# Reading a minibinder interface on a DUF1579 protein

The target is a DUF1579 family protein from Streptomyces. Its site combines hydrophobic strand residues, a short helical stretch and loops rich in charged side chains. The binder is a 79-residue helical miniprotein that makes most of its contacts through helix 4.

Target sequence: MHDLDFLLGSLRCLFRTGAVRTARVRPILGGHYYQLDLTHVRPRKKERIRGSWVLGWDRVDSAFVSYYFDDAGIQGTSTSPGWLDGHFVLTGSFVLGELQQHAVIKSDITRIDEDHFTIAEHIEKDGTWVLLDTQDCARKR

Starting binder: MSFFDKLMGLADKLSEAIIKDDKKKMEKYIKKVEKLLKKLSKKSKEKIKKKVKKLRKIAFSKGMFTDQKIFFVKALLIL

Here is the predicted structure of the unmutated complex.
């Protein structure tokens, strides 16, 4: 679970579009999982929870497990071996509800420093990873 | 330049139009995507029509944030 400490506090992620997503992290179910409540920042509007991201540890497979679902109809599960050479890489299968399709997605989290990281999202196509978007994330302790 | 490279280039231009909320350019690049798919895709005319209809629905959606729109636009055209 120390590999997940980069999430502790609150997160503010900036997309290349200028959109901003925030997350607040809390332990759940006796501290076996971290839950992130995801919101999009809206000018002059109340923020509301638009997604959920739950992370834990699979002690049998020695891997981090991730469950994601949001208001855009994206949902899926993924796993990561943890941090390797500055990357926390999640790979898994997702439902893209708006597209009525499944996809294999890689989320490549790159550490910049103790309080900064990036997320690069990829879809698998014909044995290759195709980049979709990136986020620049900052942690507030 | 490959079919996929041309398609991703149009996806990027459509994405820029979505960010700026430039409806004329949004329609322009959706039409260019449709033309490219009809010319070079092996998909049936019905599958292309469904994909373009879905692309238009996403691009002009009032219920999505721009990051969500861009994600689905690119995913739709990749898959």
């Amino acid at each position: 679970m120390h590999d997940l400490d980069f999430l502790l506090g609150s997160l503010r992620c900036l997309f290349r579009t200028g959109a901003v997503r925030t997350a607040r992290v809390r332990p759940i179910l006796g501290g076996h999982y971290y839950q992130l409540d995801l919101t999009h920042v809206r000018p002059r509007k109340k923020e509301r929870i638009r997604g959920s991201w739950v992370l834990g540890w699979d002690r049998v497979d020695s891997a981090f497990v991730s469950y994601y679902f949001d208001d855009a109809g994206i949902q899926g599960t993924s796993t990561s071996p943890g941090w390797l050479d500055g990357h926390f890489v999640l790979t898994g299968s997702f439902v893209l509800g708006e597209l009525q399709q499944h996809a294999v997605i890689k989320s490549d989290i790159t550490r910049i420093d103790e309080d900064h990281f990036t997320i690069a999202e990829h879809i698998e196509k014909d044995g290759t990873w195709v980049l979709l978007d990136t986020q620049d994330c900052a942690r507030k302790r | 330049m490959s079919f996929f490279d041309k398609l991703m280039g149009l996806a990027d231009k459509l994405s820029e139009a979505i960010i700026k909320d430039d409806k004329k350019k949004m329609e322009k690049y959706i039409k260019k995507v449709e033309k490219l798919l009809k010319k070079l895709s092996k998909k049936s005319k019905e599958k292309i029509k469904k994909k373009v209809k879905k692309l238009r629905k996403i691009a002009f959606s009032k219920g999505m944030f721009t990051d969500q729109k861009i994600f689905f636009v690119k995913a739709l055209l990749i898959l």

All structures and binding outcomes here are model predictions, not experimental findings. Each design mutates the incumbent, the best binder so far, and is compared with it.

## 1. K54->N/K57->L/F72->L/L79->F

In binder helix 3, K54 rests on target L99 and hydrogen-bonds to its backbone, while K57 forms a salt bridge with target E98. Binder F72, in helix 4, lies against target A72, I74, E98 and L99. The binder's terminal L79 touches target Q101 and I123, and its backbone bonds to K125.

The design comes out far behind in the prediction, with no reliable placement on the target. Disturbing so many contacts together may be too much, but no single mutation can be blamed.

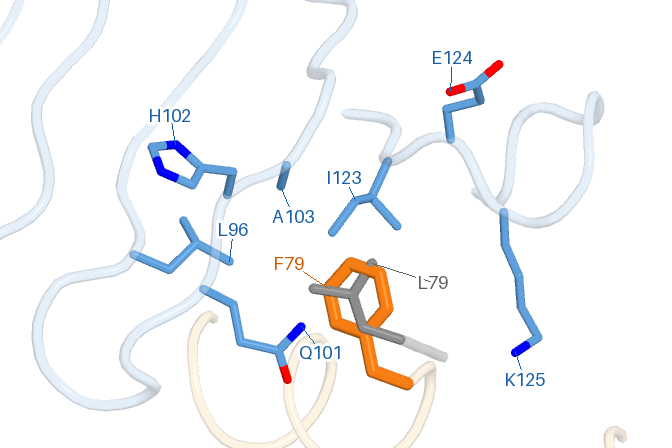
L79->F near target Q101, I123 and K125, with the old side chain gray, the new one orange and target residues blue. Dashes in these pictures mark polar contacts in a single prediction; the text counts only contacts that most of the models share.

## 2. K54->D

Here only binder K54 changes, the lysine that contacts target L99.

The mutation is predicted to be harmful. D54 finds no lasting partner, and binder T66 loses its hydrogen bond to target T17. Aspartate is probably too short to reach L99, and its charge may be unwelcome near target E98.

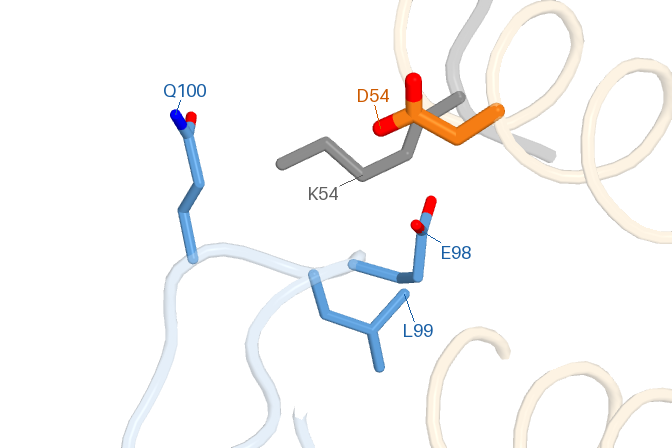
K54->D beside target E98, L99 and Q100.

## 3. F71->V

Binder F71, in helix 4, sets its ring against the hydrophobic target residues I74, L96 and L132.

Valine comes out ahead in the prediction, and this design becomes the incumbent. V71 only grazes target I74 and L132, but contacts shift elsewhere. Binder I19 leaves target T17 for R42 and K45, and binder F65 leaves target H40 and R42. Perhaps the smaller side chain lets the binder settle more comfortably.

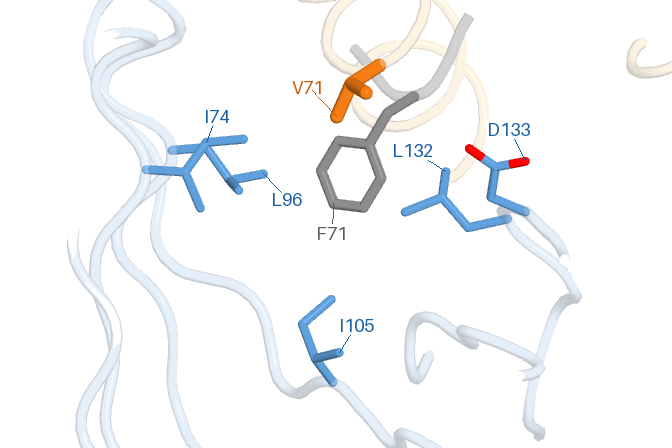
F71->V facing target I74, L96 and L132.

## 4. F65->K

Binder F65, in the loop before helix 4, now leans on target E47 and I49.

The prediction finds lysine helpful, so it is carried forward. K65 lies along target E47 and R48, hydrogen-bonds to the R48 backbone and forms a salt bridge with target D71. Binder T66 also gains a bond to target K45. Lysine likely suits this acidic neighborhood because it offers both a greasy stem and a positive tip.

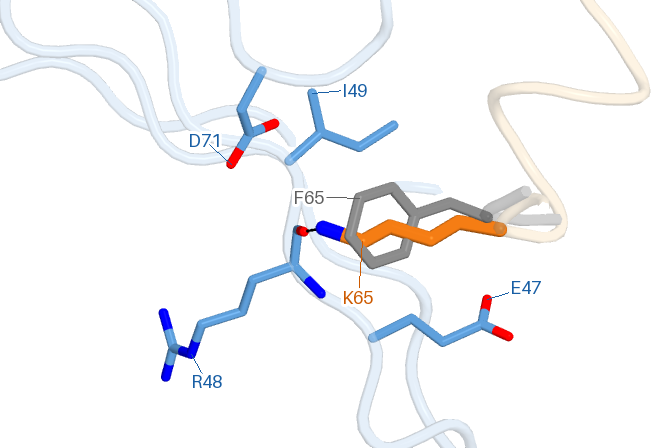
F65->K among target E47, R48, I49 and D71.

## 5. D67->I

Near the start of helix 4, binder D67 touches target H40 and forms a salt bridge with R42.

This design falls far behind in the prediction, and no dependable complex emerges. Isoleucine cannot pair with arginine, so the likely cost is a lost charge partner, compounded by a hydrophobic group in a polar spot.

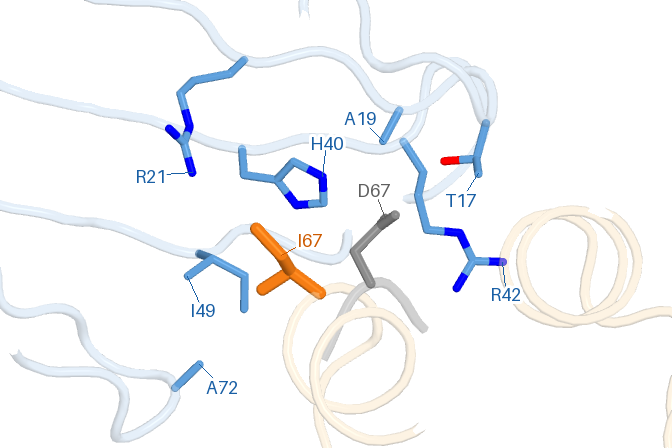
D67->I near target H40, R42 and I49.

## 6. T66->S/D67->E/I78->G/L79->N

Binder T66 hydrogen-bonds to target K45 and E47, next to the contacts of binder D67 with target H40 and R42. At the helix's other end, binder I78 covers target I123 and V130, while binder L79 meets target A103, I123 and K125.

The set is predicted to be very harmful, leaving the binding mode uncertain. Glycine and asparagine remove hydrophobic surface, and glutamate moves the charge outward. Either could matter, so this does not show whether E67 alone is tolerated.

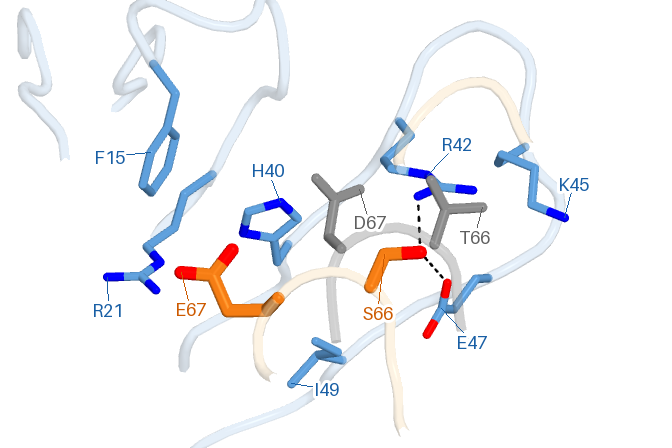
D67->E and T66->S near target H40, R42, K45 and E47.

## 7. K50->D

Binder K50 sits in helix 3 and has no persistent contact with the target.

Reversing its charge is predicted to be harmless but no improvement, so the incumbent stays. D50 has no partner either, which probably explains the tolerance. Binder K54 loses its hold on target L99 while binder K74 gains a bond to the target L132 backbone, suggesting that the K54 contact is dispensable here.

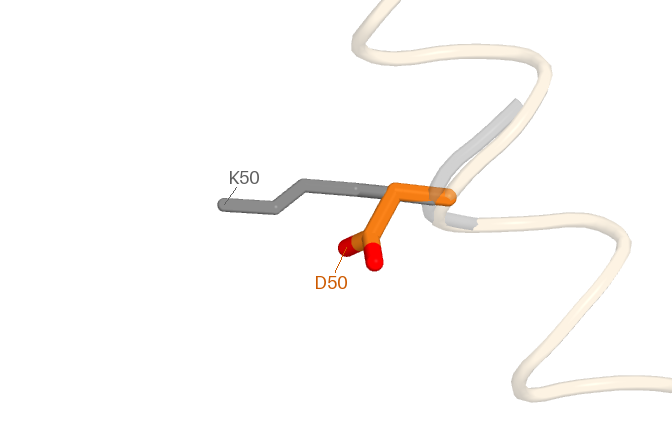
K50->D, with no target residue near enough to draw.

## 8. F3->Y/K6->Q/L36->F/F72->Y

Binder F3 and K6 in helix 1, and L36 in helix 2, make no regular target contact. Binder F72 nestles against target I74, L96, E98 and L99.

The design comes out ahead in the prediction, and the new incumbent keeps all four mutations. Y3, Q6 and F36 remain off the interface. Y72 retains the ring's packing, also touches target A72, and hydrogen-bonds to the backbone of target A72, G73, G97 and E98. Binder K74 bonds to the target L132 backbone as well. A hydroxyl satisfying backbone groups beside a hydrophobic patch is an attractive explanation, but the tyrosine is never tested alone.

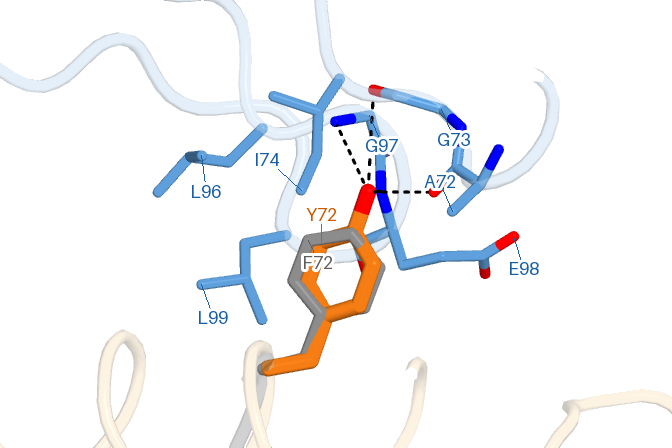
F72->Y among target A72, G73, I74, L96, G97, E98 and L99.

## 9. A75->S

Binder A75, in helix 4, lightly brushes target L96, L99, I123 and L132.

Serine is neutral in the prediction and is not kept. It brushes the same residues, although binder K74 loses its bond to target L132. Similar size probably makes the exchange tolerable, while these hydrophobic neighbors offer a hydroxyl little.

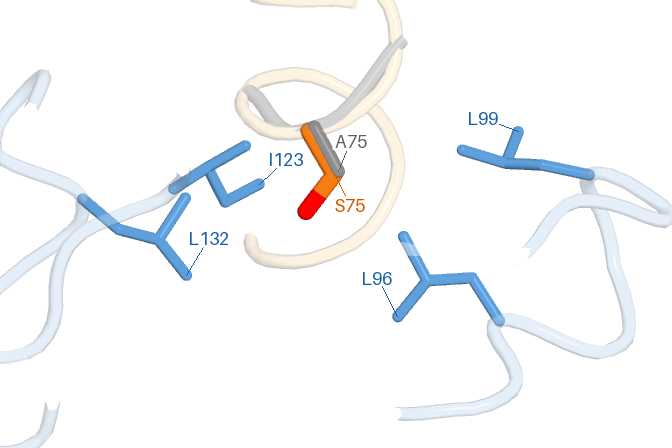
A75->S facing target L96, L99, I123 and L132.

## 10. I70->V

In helix 4, binder I70 only just reaches target R42.

The design finishes level in the prediction, and the incumbent stands. V70 has no consistent target contact, and the bond from binder K74 to target L132 again disappears. Neither contact seems to contribute much.

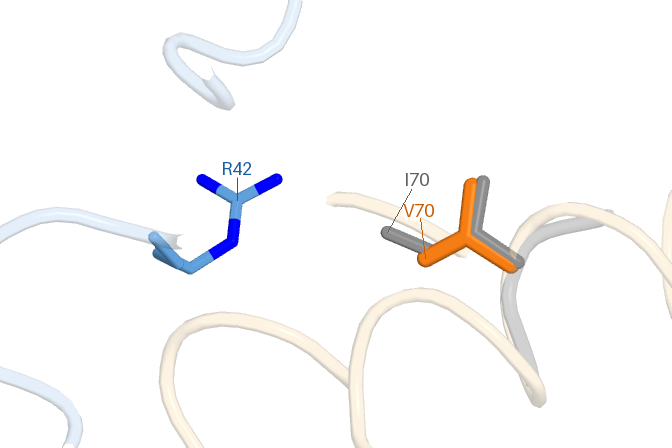
I70->V beside target R42.

## 11. F4->W/I18->T/I19->V/K65->E

In binder helix 1, F4 rests on target K125 and V130, I18 skims target K45, and I19 leans on target R42 while its backbone bonds to K45. Binder K65 engages target E47, R48 and D71.

The prediction puts this design far behind, and the binder shifts position. W4 keeps only target K125, T18 loses contact, and V19 moves to target G18 and A19. E65 now meets target H40 and R50, and binder T66 lets go of target E47. Repulsion between E65 and the acidic target residues E47 and D71 could drive the shift, though the other mutations may contribute.

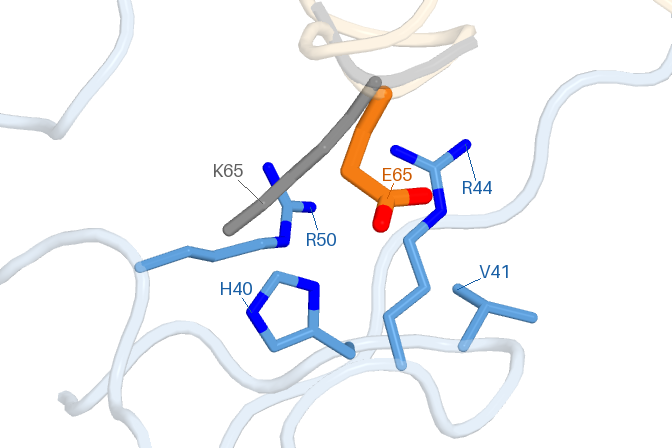
K65->E near target H40, R44 and R50, with the old binder laid onto the new pose.

## 12. I19->Q/Q68->I/L76->V/L79->E

Binder I19 contacts target R42 and K45. In helix 4, binder Q68 touches target A72 and bonds to its backbone, and binder L76 lies on target L99. Binder L79 meets target A103, I123 and K125.

Together these mutations are predicted to be very harmful, and no trustworthy pose results. I68 cannot form a side-chain hydrogen bond, V76 has less reach, and E79 brings charge to a hydrophobic contact. These possible costs cannot be separated.

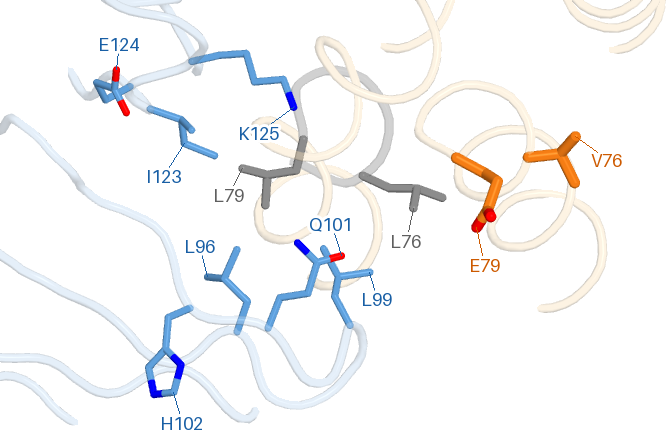
L79->E and L76->V near target L99, I123 and K125, with the variant laid onto the earlier design's pose.

## 13. I78->V

Near the end of helix 4, binder I78 covers target I123 and V130.

Valine is predicted to be harmless, without displacing the incumbent. V78 keeps both partners and adds target K125, while binder M8 reaches target V130. A slightly smaller branched side chain apparently serves this patch equally well.

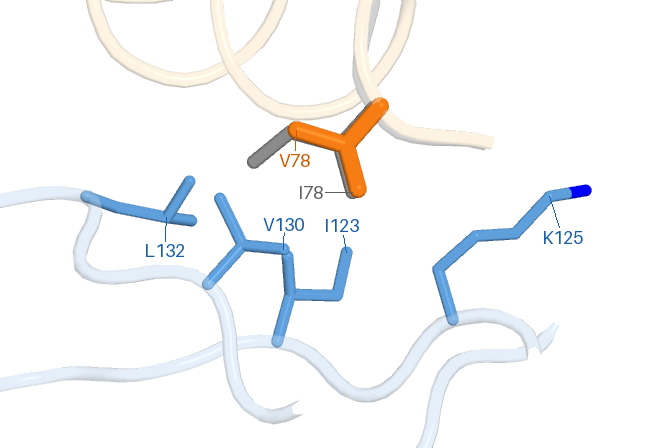
I78->V against target I123, K125 and V130.

## 14. I19->F

Binder I19, in helix 1, leans on target R42 and bonds through its backbone to K45.

Phenylalanine comes out behind in the prediction. F19 still touches target R42, but the bond to K45 is gone, and binder K74 now sits near the similarly charged target R16. The bulkier ring may push helix 1 out of line with the target loop.

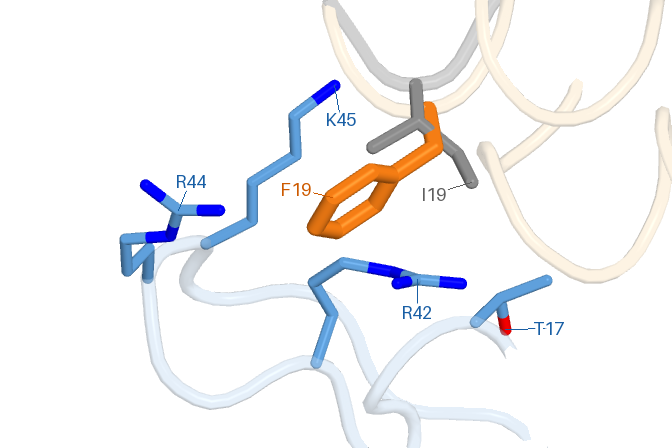
I19->F near target T17, R42 and K45.

## 15. D67->T

Binder D67, which touches target H40 and pairs with R42, now becomes a small, uncharged polar residue.

The mutation is predicted to be harmful, though less severely than isoleucine was. T67 keeps target H40 but loses the salt bridge, and binder I19 moves from target R42 and K45 to T17. Both single substitutions remove the negative charge, suggesting that polarity alone is insufficient here.

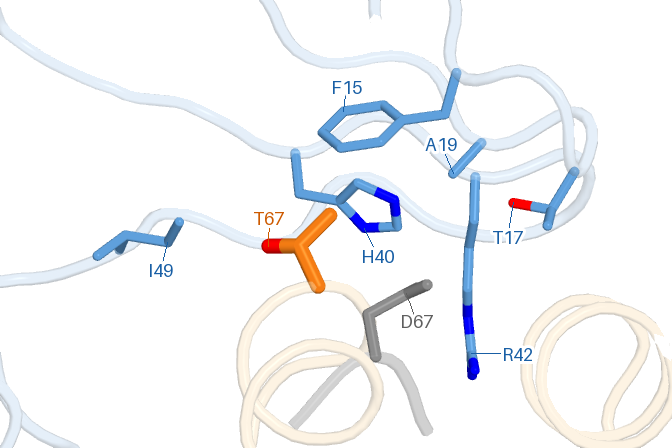
D67->T near target T17, H40 and R42.

## 16. F4->M

Binder F4, early in helix 1, rests on target K125 and V130.

The prediction shows essentially no change, so F4 stays. M4 keeps target V130 but not K125, and binder M8 joins it on V130. Hydrophobic contact seems sufficient, with no need for a ring.

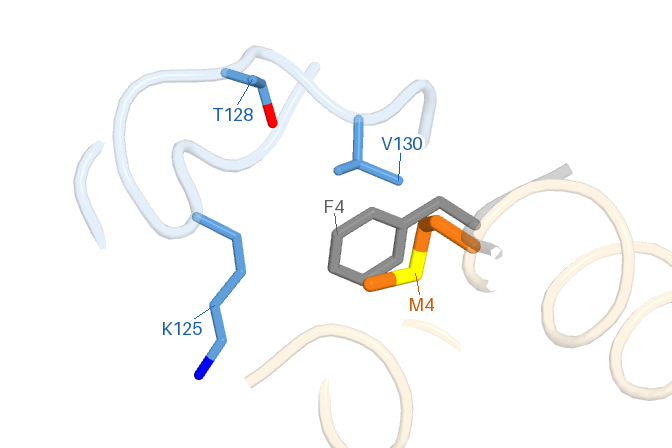
F4->M near target K125, T128 and V130.

## What the predictions favor

The best binder is design 8, which comes out far ahead of the start in the prediction. It carries F3->Y/K6->Q/L36->F/F65->K/F71->V/F72->Y.

Final binder: MSYFDQLMGLADKLSEAIIKDDKKKMEKYIKKVEKFLKKLSKKSKEKIKKKVKKLRKIAFSKGMKTDQKIVYVKALLIL

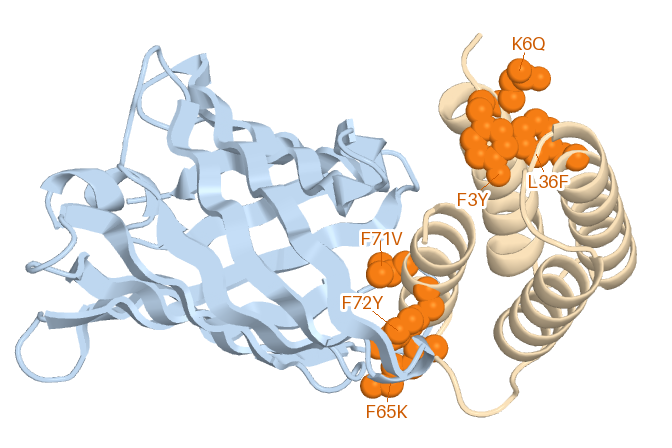
The final complex, with the target pale blue, the binder pale orange and side chains that differ from the start as orange spheres.

Against the target's charged loops, the predictions favor complementary charges. These are aspartate at binder position 67 for target R42, and lysine at binder position 65 for target D71 and E47. Between them, binder T66 supplies hydrogen bonds.

Against the hydrophobic surface, they favor fit over bulk. Valine is preferred to phenylalanine at binder position 71. The best design has tyrosine at 72, combining packing on target I74, L96 and L99 with backbone hydrogen bonds, although its individual benefit is unproven. Binder positions 4, 76, 78 and 79 cover target L99, I123 and V130 with hydrophobic side chains, and methionine at 4 or valine at 78 does equally well.

The predictions argue against removing the charge at binder position 67, or placing aspartate at 54 or phenylalanine at 19. An acid at 65 and polar residues at 79 are also suspect, but that evidence comes only from combined mutations.